Tuning a nanobody against an Actinomadura DUF4829 protein

The target is a DUF4829 domain-containing protein from Actinomadura, possibly a single domain of it: MSQAAVQVMWTVDAAIDRGQGDAYRRARPFLTPEYAARSDAQPLGAVPSAWRDHRAYARVRLAPQTPEDGVPPDNARTAHRQWEVTVTPVGRDGWKGPSTRAVAFVTLTRGAGDAWRVSGVTTA

The starting binder is a nanobody: QVQLVESGGGLVQAGGSLRLSCAASGFTLSNAILWWYRQAPGKEREWVAAIDVKGGDTWYADSVKGRFTISRDNAKNTVYLQMNSLKPEDTAVYYCNVLTPDDDGWSTLYWGQGTQVTVSA

The two are predicted to dock like this:
Amino acid sequence: MSQAAVQVMWTVDAAIDRGQGDAYRRARPFLTPEYAARSDAQPLGAVPSAWRDHRAYARVRLAPQTPEDGVPPDNARTAHRQWEVTVTPVGRDGWKGPSTRAVAFVTLTRGAGDAWRVSGVTTA
Amino acid sequence: QVQLVESGGGLVQAGGSLRLSCAASGFTLSNAILWWYRQAPGKEREWVAAIDVKGGDTWYADSVKGRFTISRDNAKNTVYLQMNSLKPEDTAVYYCNVLTPDDDGWSTLYWGQGTQVTVSA
């Protein structure tokens, strides 16, 4: 669940998306309604001009990380995951842009009888 | 080479039904996440339905919940969108897109060309 949501959030296609917000909206199925509403209100960056010039799309790789000290252990209603996210832009004209890395800190919650959903993502 | 081909669009009266198909070639959908999106003229694309094809979990936008059903046929490498109780507001070009792993665990997003759905009053 958290891996799919994070992959989707970072998978931007400059030929289709106006900004990273369009990638976040693709992740809405995986989010709690409350977080989805907050995420729609967040200002998100535009697609870089180099990506637009090359009609670039993201290739995305996730690597799981051990959560940092002080993060509570999982329980029946709350879980925490940490992912290293690597994005490599690939232009439809053969351009390859530089890879970037980020760390995604994901909170998942589950209501009574419901599936786990992402309730928060922060980055470093 | 990866291809996604949508089919099943057309003209239908309000209250009618259509079944859209998204057929994949060049990769196996069984490990993919697939979305149906739609875009009406002059509007932004909006997601409609999603399926984690491996696990079979499904999600729907509020505007279509109860009317649309997403399903899969792994043997045919195809995902379907059954659209019932269609309304003029459902008029749009419907796209499938797919997030699928490439080699070495990298993921890439692919889009189909779209199929037109027109719902007349």
């Amino acid at each position: 669940m958290s891996q799919a949501a994070v992959q989707v959030m970072w998978t931007v296609d400059a030929a289709i998306d106006r900004g990273q917000g369009d990638a976040y909206r693709r992740a809405r199925p995986f989010l709690t309604p409350e977080y989805a509403a907050r995420s729609d209100a967040q200002p998100l960056g535009a697609v870089p001009s180099a990506w637009r010039d090359h009609r670039a799309y993201a290739r995305v790789r996730l690597a799981p990380q051990t959560p940092e000290d002080g993060v509570p252990p999982d329980n029946a209603r709350t879980a925490h995951r940490q992912w290293e996210v690597t994005v490599t832009p690939v232009g439809r004209d053969g351009w390859k842009g530089p890879s970037t890395r980020a760390v995604a800190f994901v909170t998942l919650t589950r209501g009574a009888g419901d599936a786990w959903r992402v309730s928060g993502v922060t980055t470093a | 080479q990866v291809q996604l081909v949508e089919s099943g669009g057309g003209l239908v009266q309000a209250g009618g039904s259509l079944r859209l198909s998204c057929a994949a070639s060049g990769f196996t959908l069984s490990n993919a996440i697939l979305w149906w999106y739609r875009q009406a003229p002059g509007k932004e694309r909006e997601w409609v339905a999603a399926i984690d094809v491996k696990g079979g979990d499904t999600w729907y936008a509020d505007s279509v919940k109860g009317r649309f059903t997403i399903s899969r046929d792994n043997a045919k490498n195809t995902v379907y969108l059954q659209m019932n109780s269609l309304k003029p507001e459902d008029t749009a070009v419907y796209y499938c897109n797919v997030l699928t792993p490439d080699d070495d665990g990298w993921s890439t997003l692919y889009w189909g060309q779209g199929t037109q759905v027109t719902v007349s009053a």

The site combines target helices, carrying Q7, V8, R26, P29 and F30, with strands carrying Y57 to R61, T86 and T88. The nanobody sets W35, W47 and W59 against the helical part, while its third binding loop, CDR3, reaches the strands. Numbering runs sequentially along each chain and follows no antibody scheme. All structures and binding effects described here are computed, not measured.

1. What does T28S do in the binder's first loop, CDR1, where T28 has no lasting contact with the target? Prediction: affinity is essentially unchanged. Serine makes no lasting contact either, so the lost methyl group probably has little to do. The starting design remains the current lead.

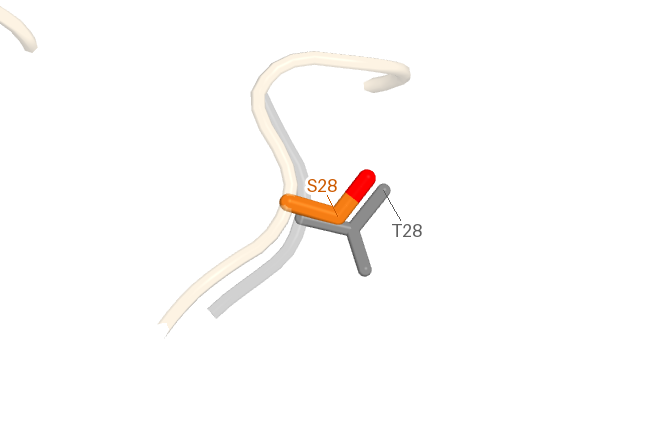
T28S, with the old side chain gray and the new one orange; target residues, blue in close-ups, are too distant to appear here. Each close-up shows one of several predicted models, with close polar atoms joined by dashes; some don't hold up in repeat predictions, and the text doesn't count them.

2. How do N97A, D104S and L109D fare together in CDR3? N97 grazes target R26, D104 makes a backbone hydrogen bond to target R61, and L109 rests against target T11 and R26. Prediction: the variant is far inferior by the score and is dropped. No reliable bound arrangement emerges. Putting a charge where leucine packs may be costly, but the three effects cannot be separated.

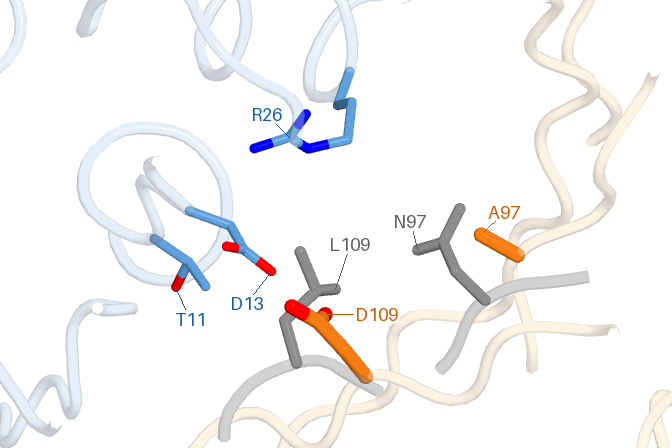
L109D and N97A, shown with target T11, D13 and R26.

3. What follows from I33T in CDR1, where isoleucine lies against target A4 and F30? Prediction: the modelled interaction gets much stronger, and this becomes the current lead. T33 keeps the F30 contact, while binder L99 gains target A4 and loses T11. A smaller, more polar residue may suit this spot and let its neighbours settle differently along the helix.

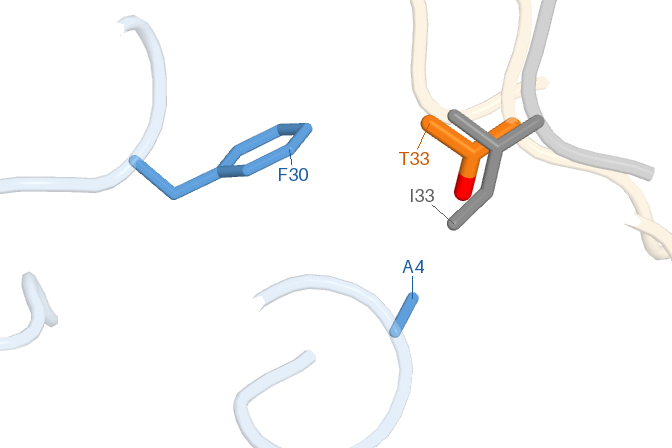
I33T beside target A4 and F30.

4. How does CDR3 respond to L99V, given that leucine sits against target A4 and V8? Prediction: this is a poorer predicted binder, so L99 stays. Valine touches target V8 and T11 but not A4, and binder L109 loses its T11 contact. The shorter side chain seems to lack the reach useful in this version of the loop.

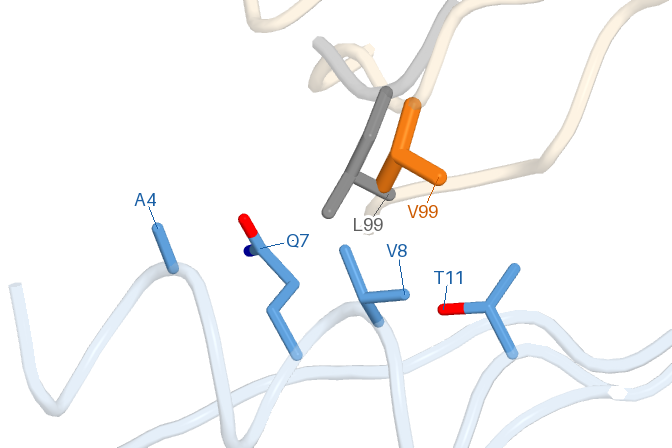
L99V with target A4, Q7, V8 and T11.

5. What happens with T33V, at the threonine that leans on target F30? Prediction: the computed affinity falls sharply, and T33 is kept. Valine still meets F30, but binder W35 stops packing against target R26, and binder L99 leaves target A4. Valine is nearly threonine's shape with a methyl in place of the hydroxyl, so polarity probably matters here, although no hydrogen bond from T33 to the target is seen.

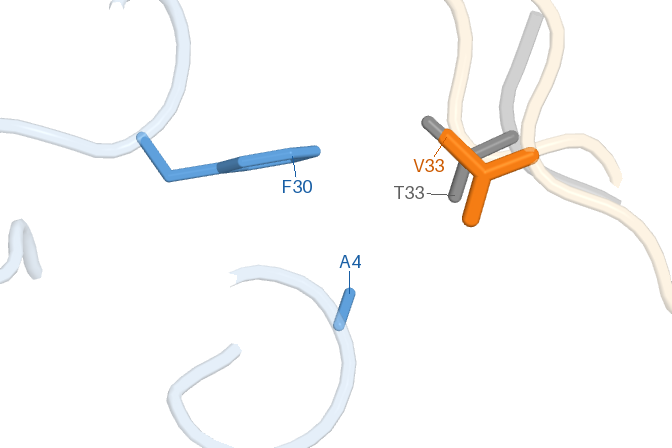
T33V near target A4 and F30.

6. What is the effect of S107A in CDR3? The serine hydrogen-bonds to target Q7, and its backbone pairs with that of target V60. Prediction: the variant is superior by the score and becomes the current lead, carrying I33T and S107A. Alanine keeps the V60 bond and gives up the Q7 bond. Binder A50 gains target F30, while binder W35 loses packing against target R26. The backbone pairing appears to matter more than the hydroxyl, whose bond may not repay the cost of shedding water.

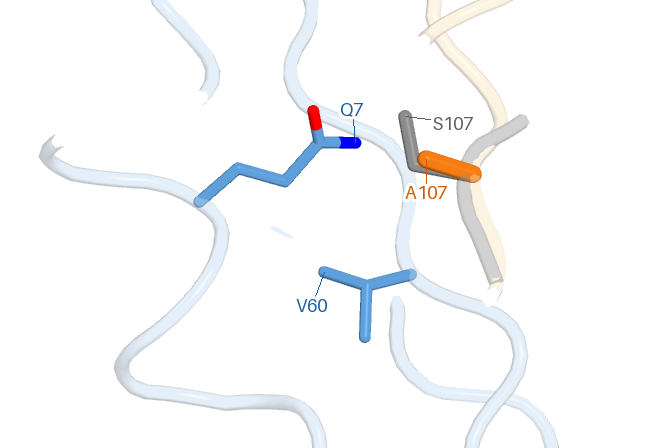
S107A with target Q7 and V60.

7. How does L99V behave with A107 present, when the leucine contacts target A4, Q7 and V8? Prediction: the modelled interaction gets weaker, and the current lead stands. Valine again trades A4 for T11. Other binder residues gain packing with target R26 and Q7 but lose some with P29 and F30, suggesting a less favorable seating on the helices.

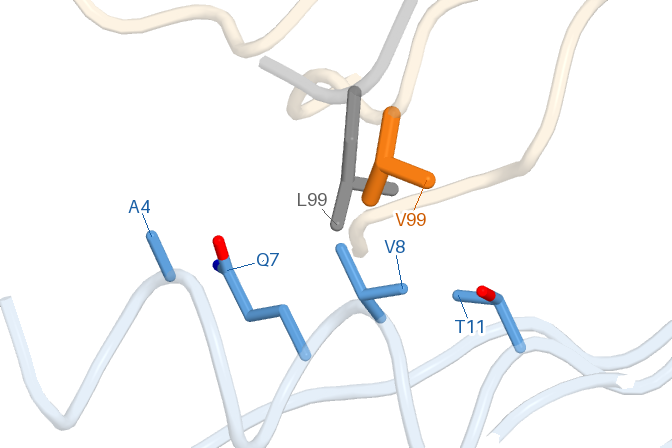
L99V alongside target A4, Q7, V8 and T11.

8. What comes of combining T28S, S30R and T100L, at three binder positions without persistent target contacts? Prediction: the expected affinity falls, and the set is not kept. None of the new residues engages the target. Binder Y37 and E44 gain packing, but E44 also comes near the like-charged target D22, and binder A50 loses target F30. The cost may therefore be indirect.

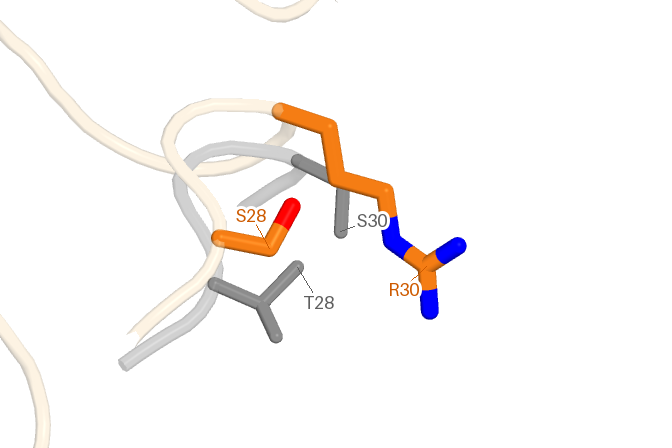
T28S and S30R, with no target residue near enough to draw.

9. What does T28S alone do to the current lead, where T28 still has no stable partner on the target? Prediction: the two designs are about level by the score, so the lead is unchanged. Serine finds no partner either, and by itself seems unlikely to explain trial 8.

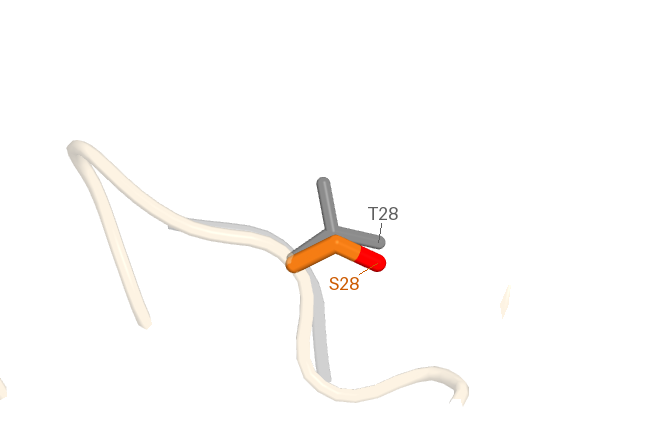
T28S, with no target residue within drawing distance.

10. How does D52Y fare in the second loop, CDR2, where aspartate just brushes target S2? Prediction: the variant is inferior by the score, and D52 stays. Tyrosine finds no consistent contact, though binder A107 now packs against target Q7. The contacts do not explain the decline.

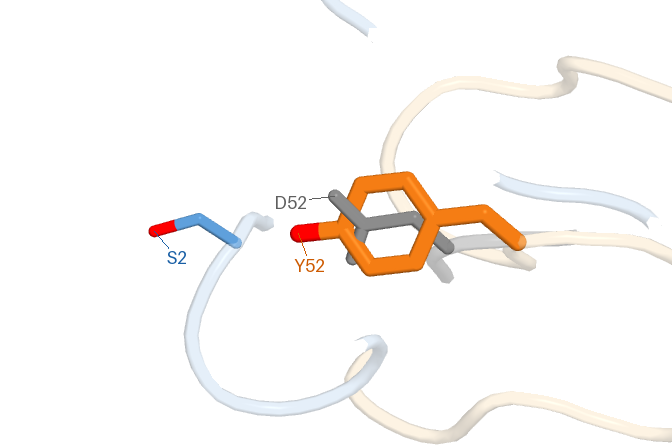
D52Y and target S2.

11. What do L99I, G105P and T108S do to CDR3? L99 lies against target A4, Q7 and V8, the G105 backbone hydrogen-bonds to target Q7 and L62, and T108 rests on target Y57. Prediction: this is a far poorer predicted binder and is set aside. It cannot be placed on the target with confidence. Proline restricts the backbone and lacks an amide hydrogen, making G105P a plausible cause, though it is not isolated.

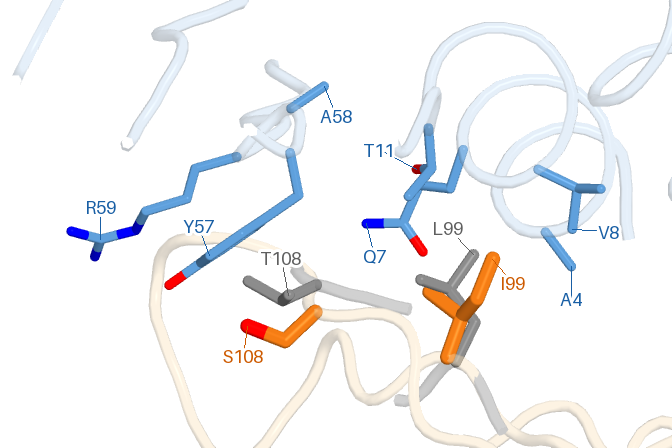
L99I and T108S, with target residues including A4, Q7, V8 and Y57.

12. What about L99Q, at the leucine touching target A4, Q7 and V8? Prediction: the computed affinity falls steeply, and the current lead is retained. The model yields no dependable complex. A polar amide is probably a poor match for the small nonpolar patch formed by A4 and V8.

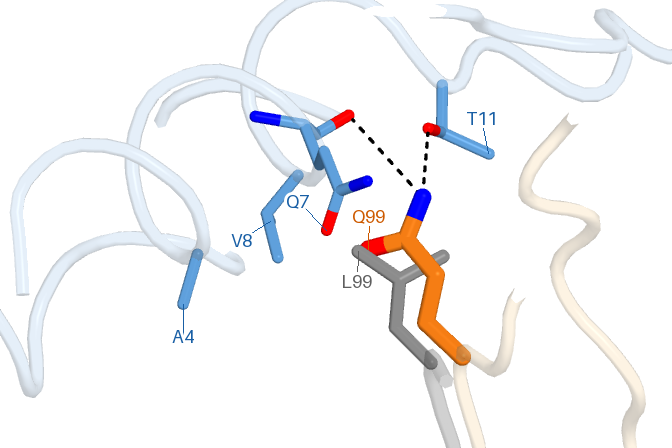
L99Q with target A4, Q7, V8 and T11.

13. What does S30R do by itself, at a CDR1 serine with no regular target contact? Prediction: the modelled interaction holds about steady, and S30 stays. Arginine makes no regular contact either, while binder Y37 gains packing against target R26. With T28S and S30R each neutral alone, the loss in trial 8 likely reflects T100L or the combination.

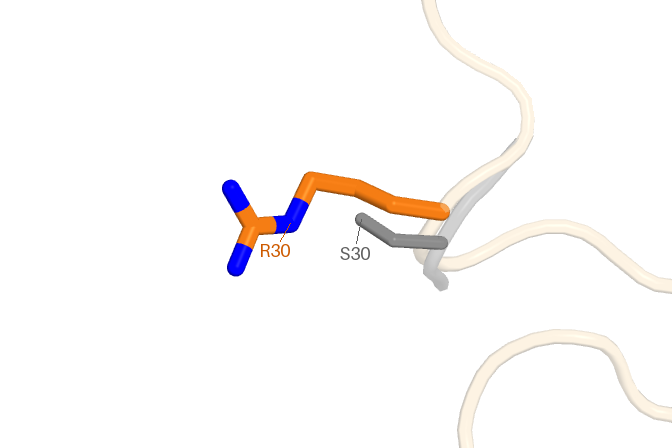
S30R, with no target residue close enough to show.

14. How do L99V, T100L and P101V act together? L99 contacts target A4, Q7 and V8, while T100 and P101 have no sustained contact. Prediction: this is a better predicted binder, and all three substitutions enter the current lead. V99 packs against target V8, L100 makes no sustained contact, and V101 skims target Q7. Target P29 now meets binder T33 and W35 instead of W47 and A50; W35 also gains target R26, and A50 loses target F30. Since L99V alone loses twice, context matters. Removing proline may let the loop accommodate valine, but no variant tests P101V alone.

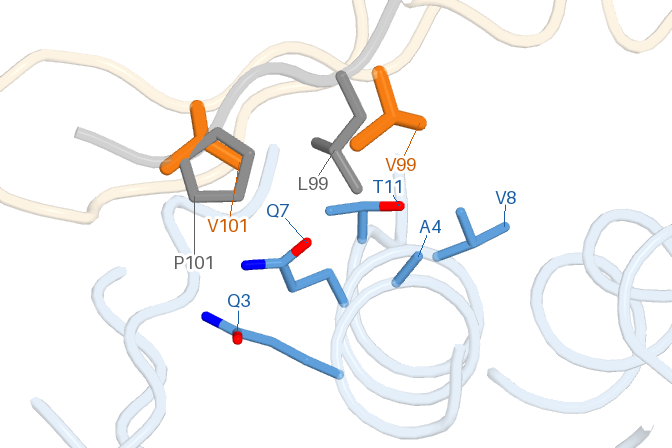
L99V and P101V with target Q3, A4, Q7, V8 and T11.

15. What results from W59Y, V101T and G105M? Binder W59 rests on target P29, V101 skims target Q7, and G105 lightly touches target V60 and R61. Prediction: the modelled interaction gets much weaker, so none is adopted. Y59 packs against P29 and hydrogen-bonds to its backbone, T101 hydrogen-bonds to Q7, and M105 makes only glancing contacts. Binder T33 and W35 both lose P29. The new hydrogen bonds may not offset lost packing or the loss of glycine's flexibility.

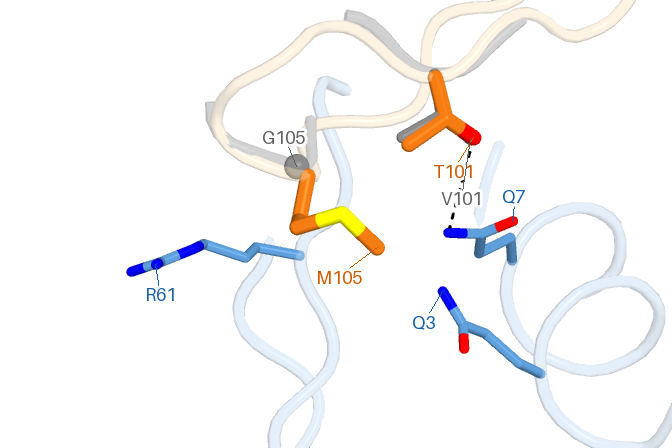
G105M and V101T with target Q3, Q7 and R61.

16. How does the binder respond to G105D, W106D and A107F? G105 brushes target V60 and R61, W106 spreads across target R59, V60, R61, T86 and T88, and A107 touches target Q7 while pairing with the V60 backbone. Prediction: the variant is far inferior by the score and is discarded. Its placement on the target is uncertain. Aspartate cannot supply tryptophan's broad surface, and phenylalanine may crowd position 107, so either could contribute.

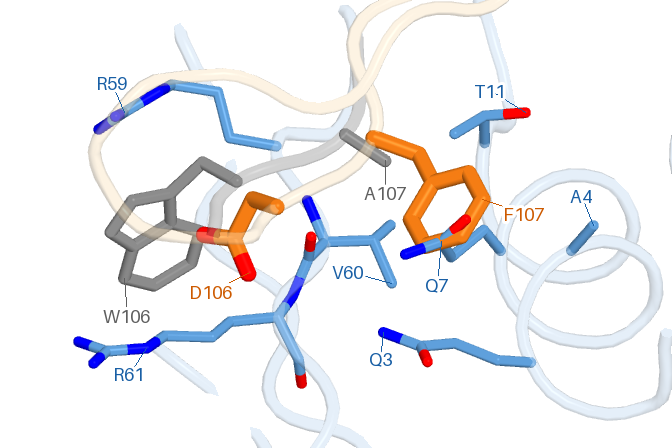
A107F and W106D, overlaid on the earlier design's pose, with target residues including Q7, R59, V60 and R61.

17. What do W59I, A107P and L109Y bring? Binder W59 lies on target P29, A107 contacts target Q7 and V60, and L109 leans on target R26. Prediction: the expected affinity falls a long way, leaving the current lead in place. No convincing complex forms. Proline at 107 could disrupt the backbone pairing with V60, though the other substitutions may share the blame.

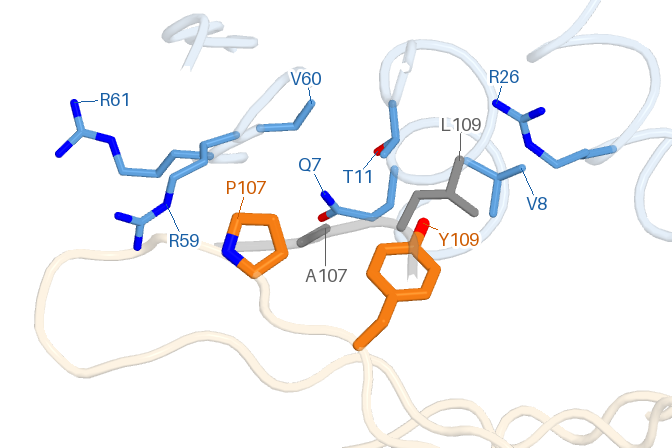
A107P and L109Y, with target residues including Q7, T11, R26 and V60.

18. What happens with W59L, G105Y and W106I? Binder W59 covers target P29, G105 grazes target V60 and R61, and W106 spans target R59 to R61, T86 and T88. Prediction: this is a much poorer predicted binder and is not carried forward. The model settles on no trustworthy binding geometry. Losing two large aromatic surfaces is a likely reason, and replacing glycine may add strain.

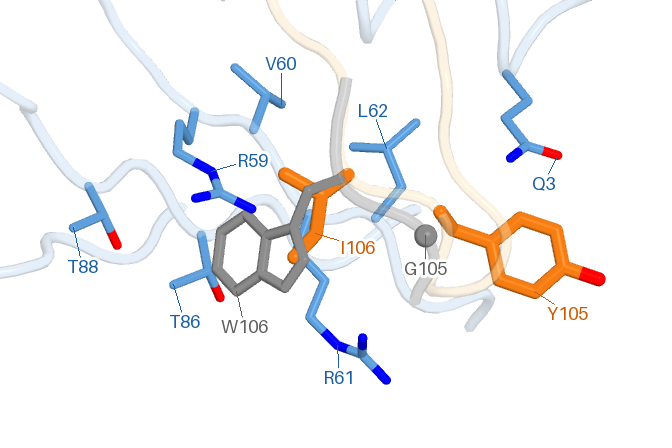
W106I and G105Y, with target residues including R59, V60, R61, T86 and T88.

The best design overall comes from trial 14 and carries I33T, L99V, T100L, P101V and S107A. It is a far better predicted binder than the start, with a confidently modelled interface: QVQLVESGGGLVQAGGSLRLSCAASGFTLSNATLWWYRQAPGKEREWVAAIDVKGGDTWYADSVKGRFTISRDNAKNTVYLQMNSLKPEDTAVYYCNVVLVDDDGWATLYWGQGTQVTVSA

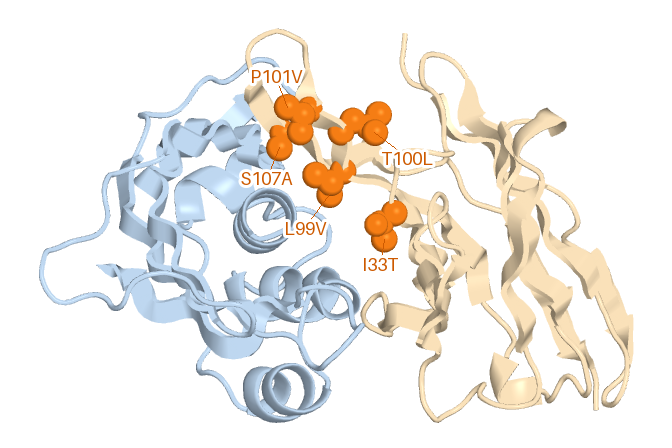
The whole final complex, with the target pale blue, the binder pale orange and the side chains that differ from the start as orange spheres.

On the target's strands, the predictions favor a broad aromatic residue and backbone pairing. Binder W106 covers target R59 to R61, T86 and T88, while binder A107 bonds to the V60 backbone, with alanine preferred over serine. Binder T108 rests on target Y57, and binder D104 makes a backbone hydrogen bond to target R61.

On the helices, they favor mostly nonpolar packing: binder W35 and W59 around target P29, and binder W35, Y37 and L109 against target R26. Binder position 33 is the exception, where threonine does far better than isoleucine or valine. Position 99 suits a nonpolar side chain against target V8, either leucine in the original loop or valine alongside L100 and V101. Further out, binder R45 and W111 meet target I16, and binder E44, D57 and D102 form salt bridges with target R18, R117 and R59, respectively, though no trial tests these.

The predictions argue against glutamine at binder position 99 and tyrosine at 52, and show no gain from T28S or S30R. They also disfavor every combination that replaces binder W59, G105, W106 or L109, or puts proline or phenylalanine at 107, although the individual costs within those combinations remain unresolved.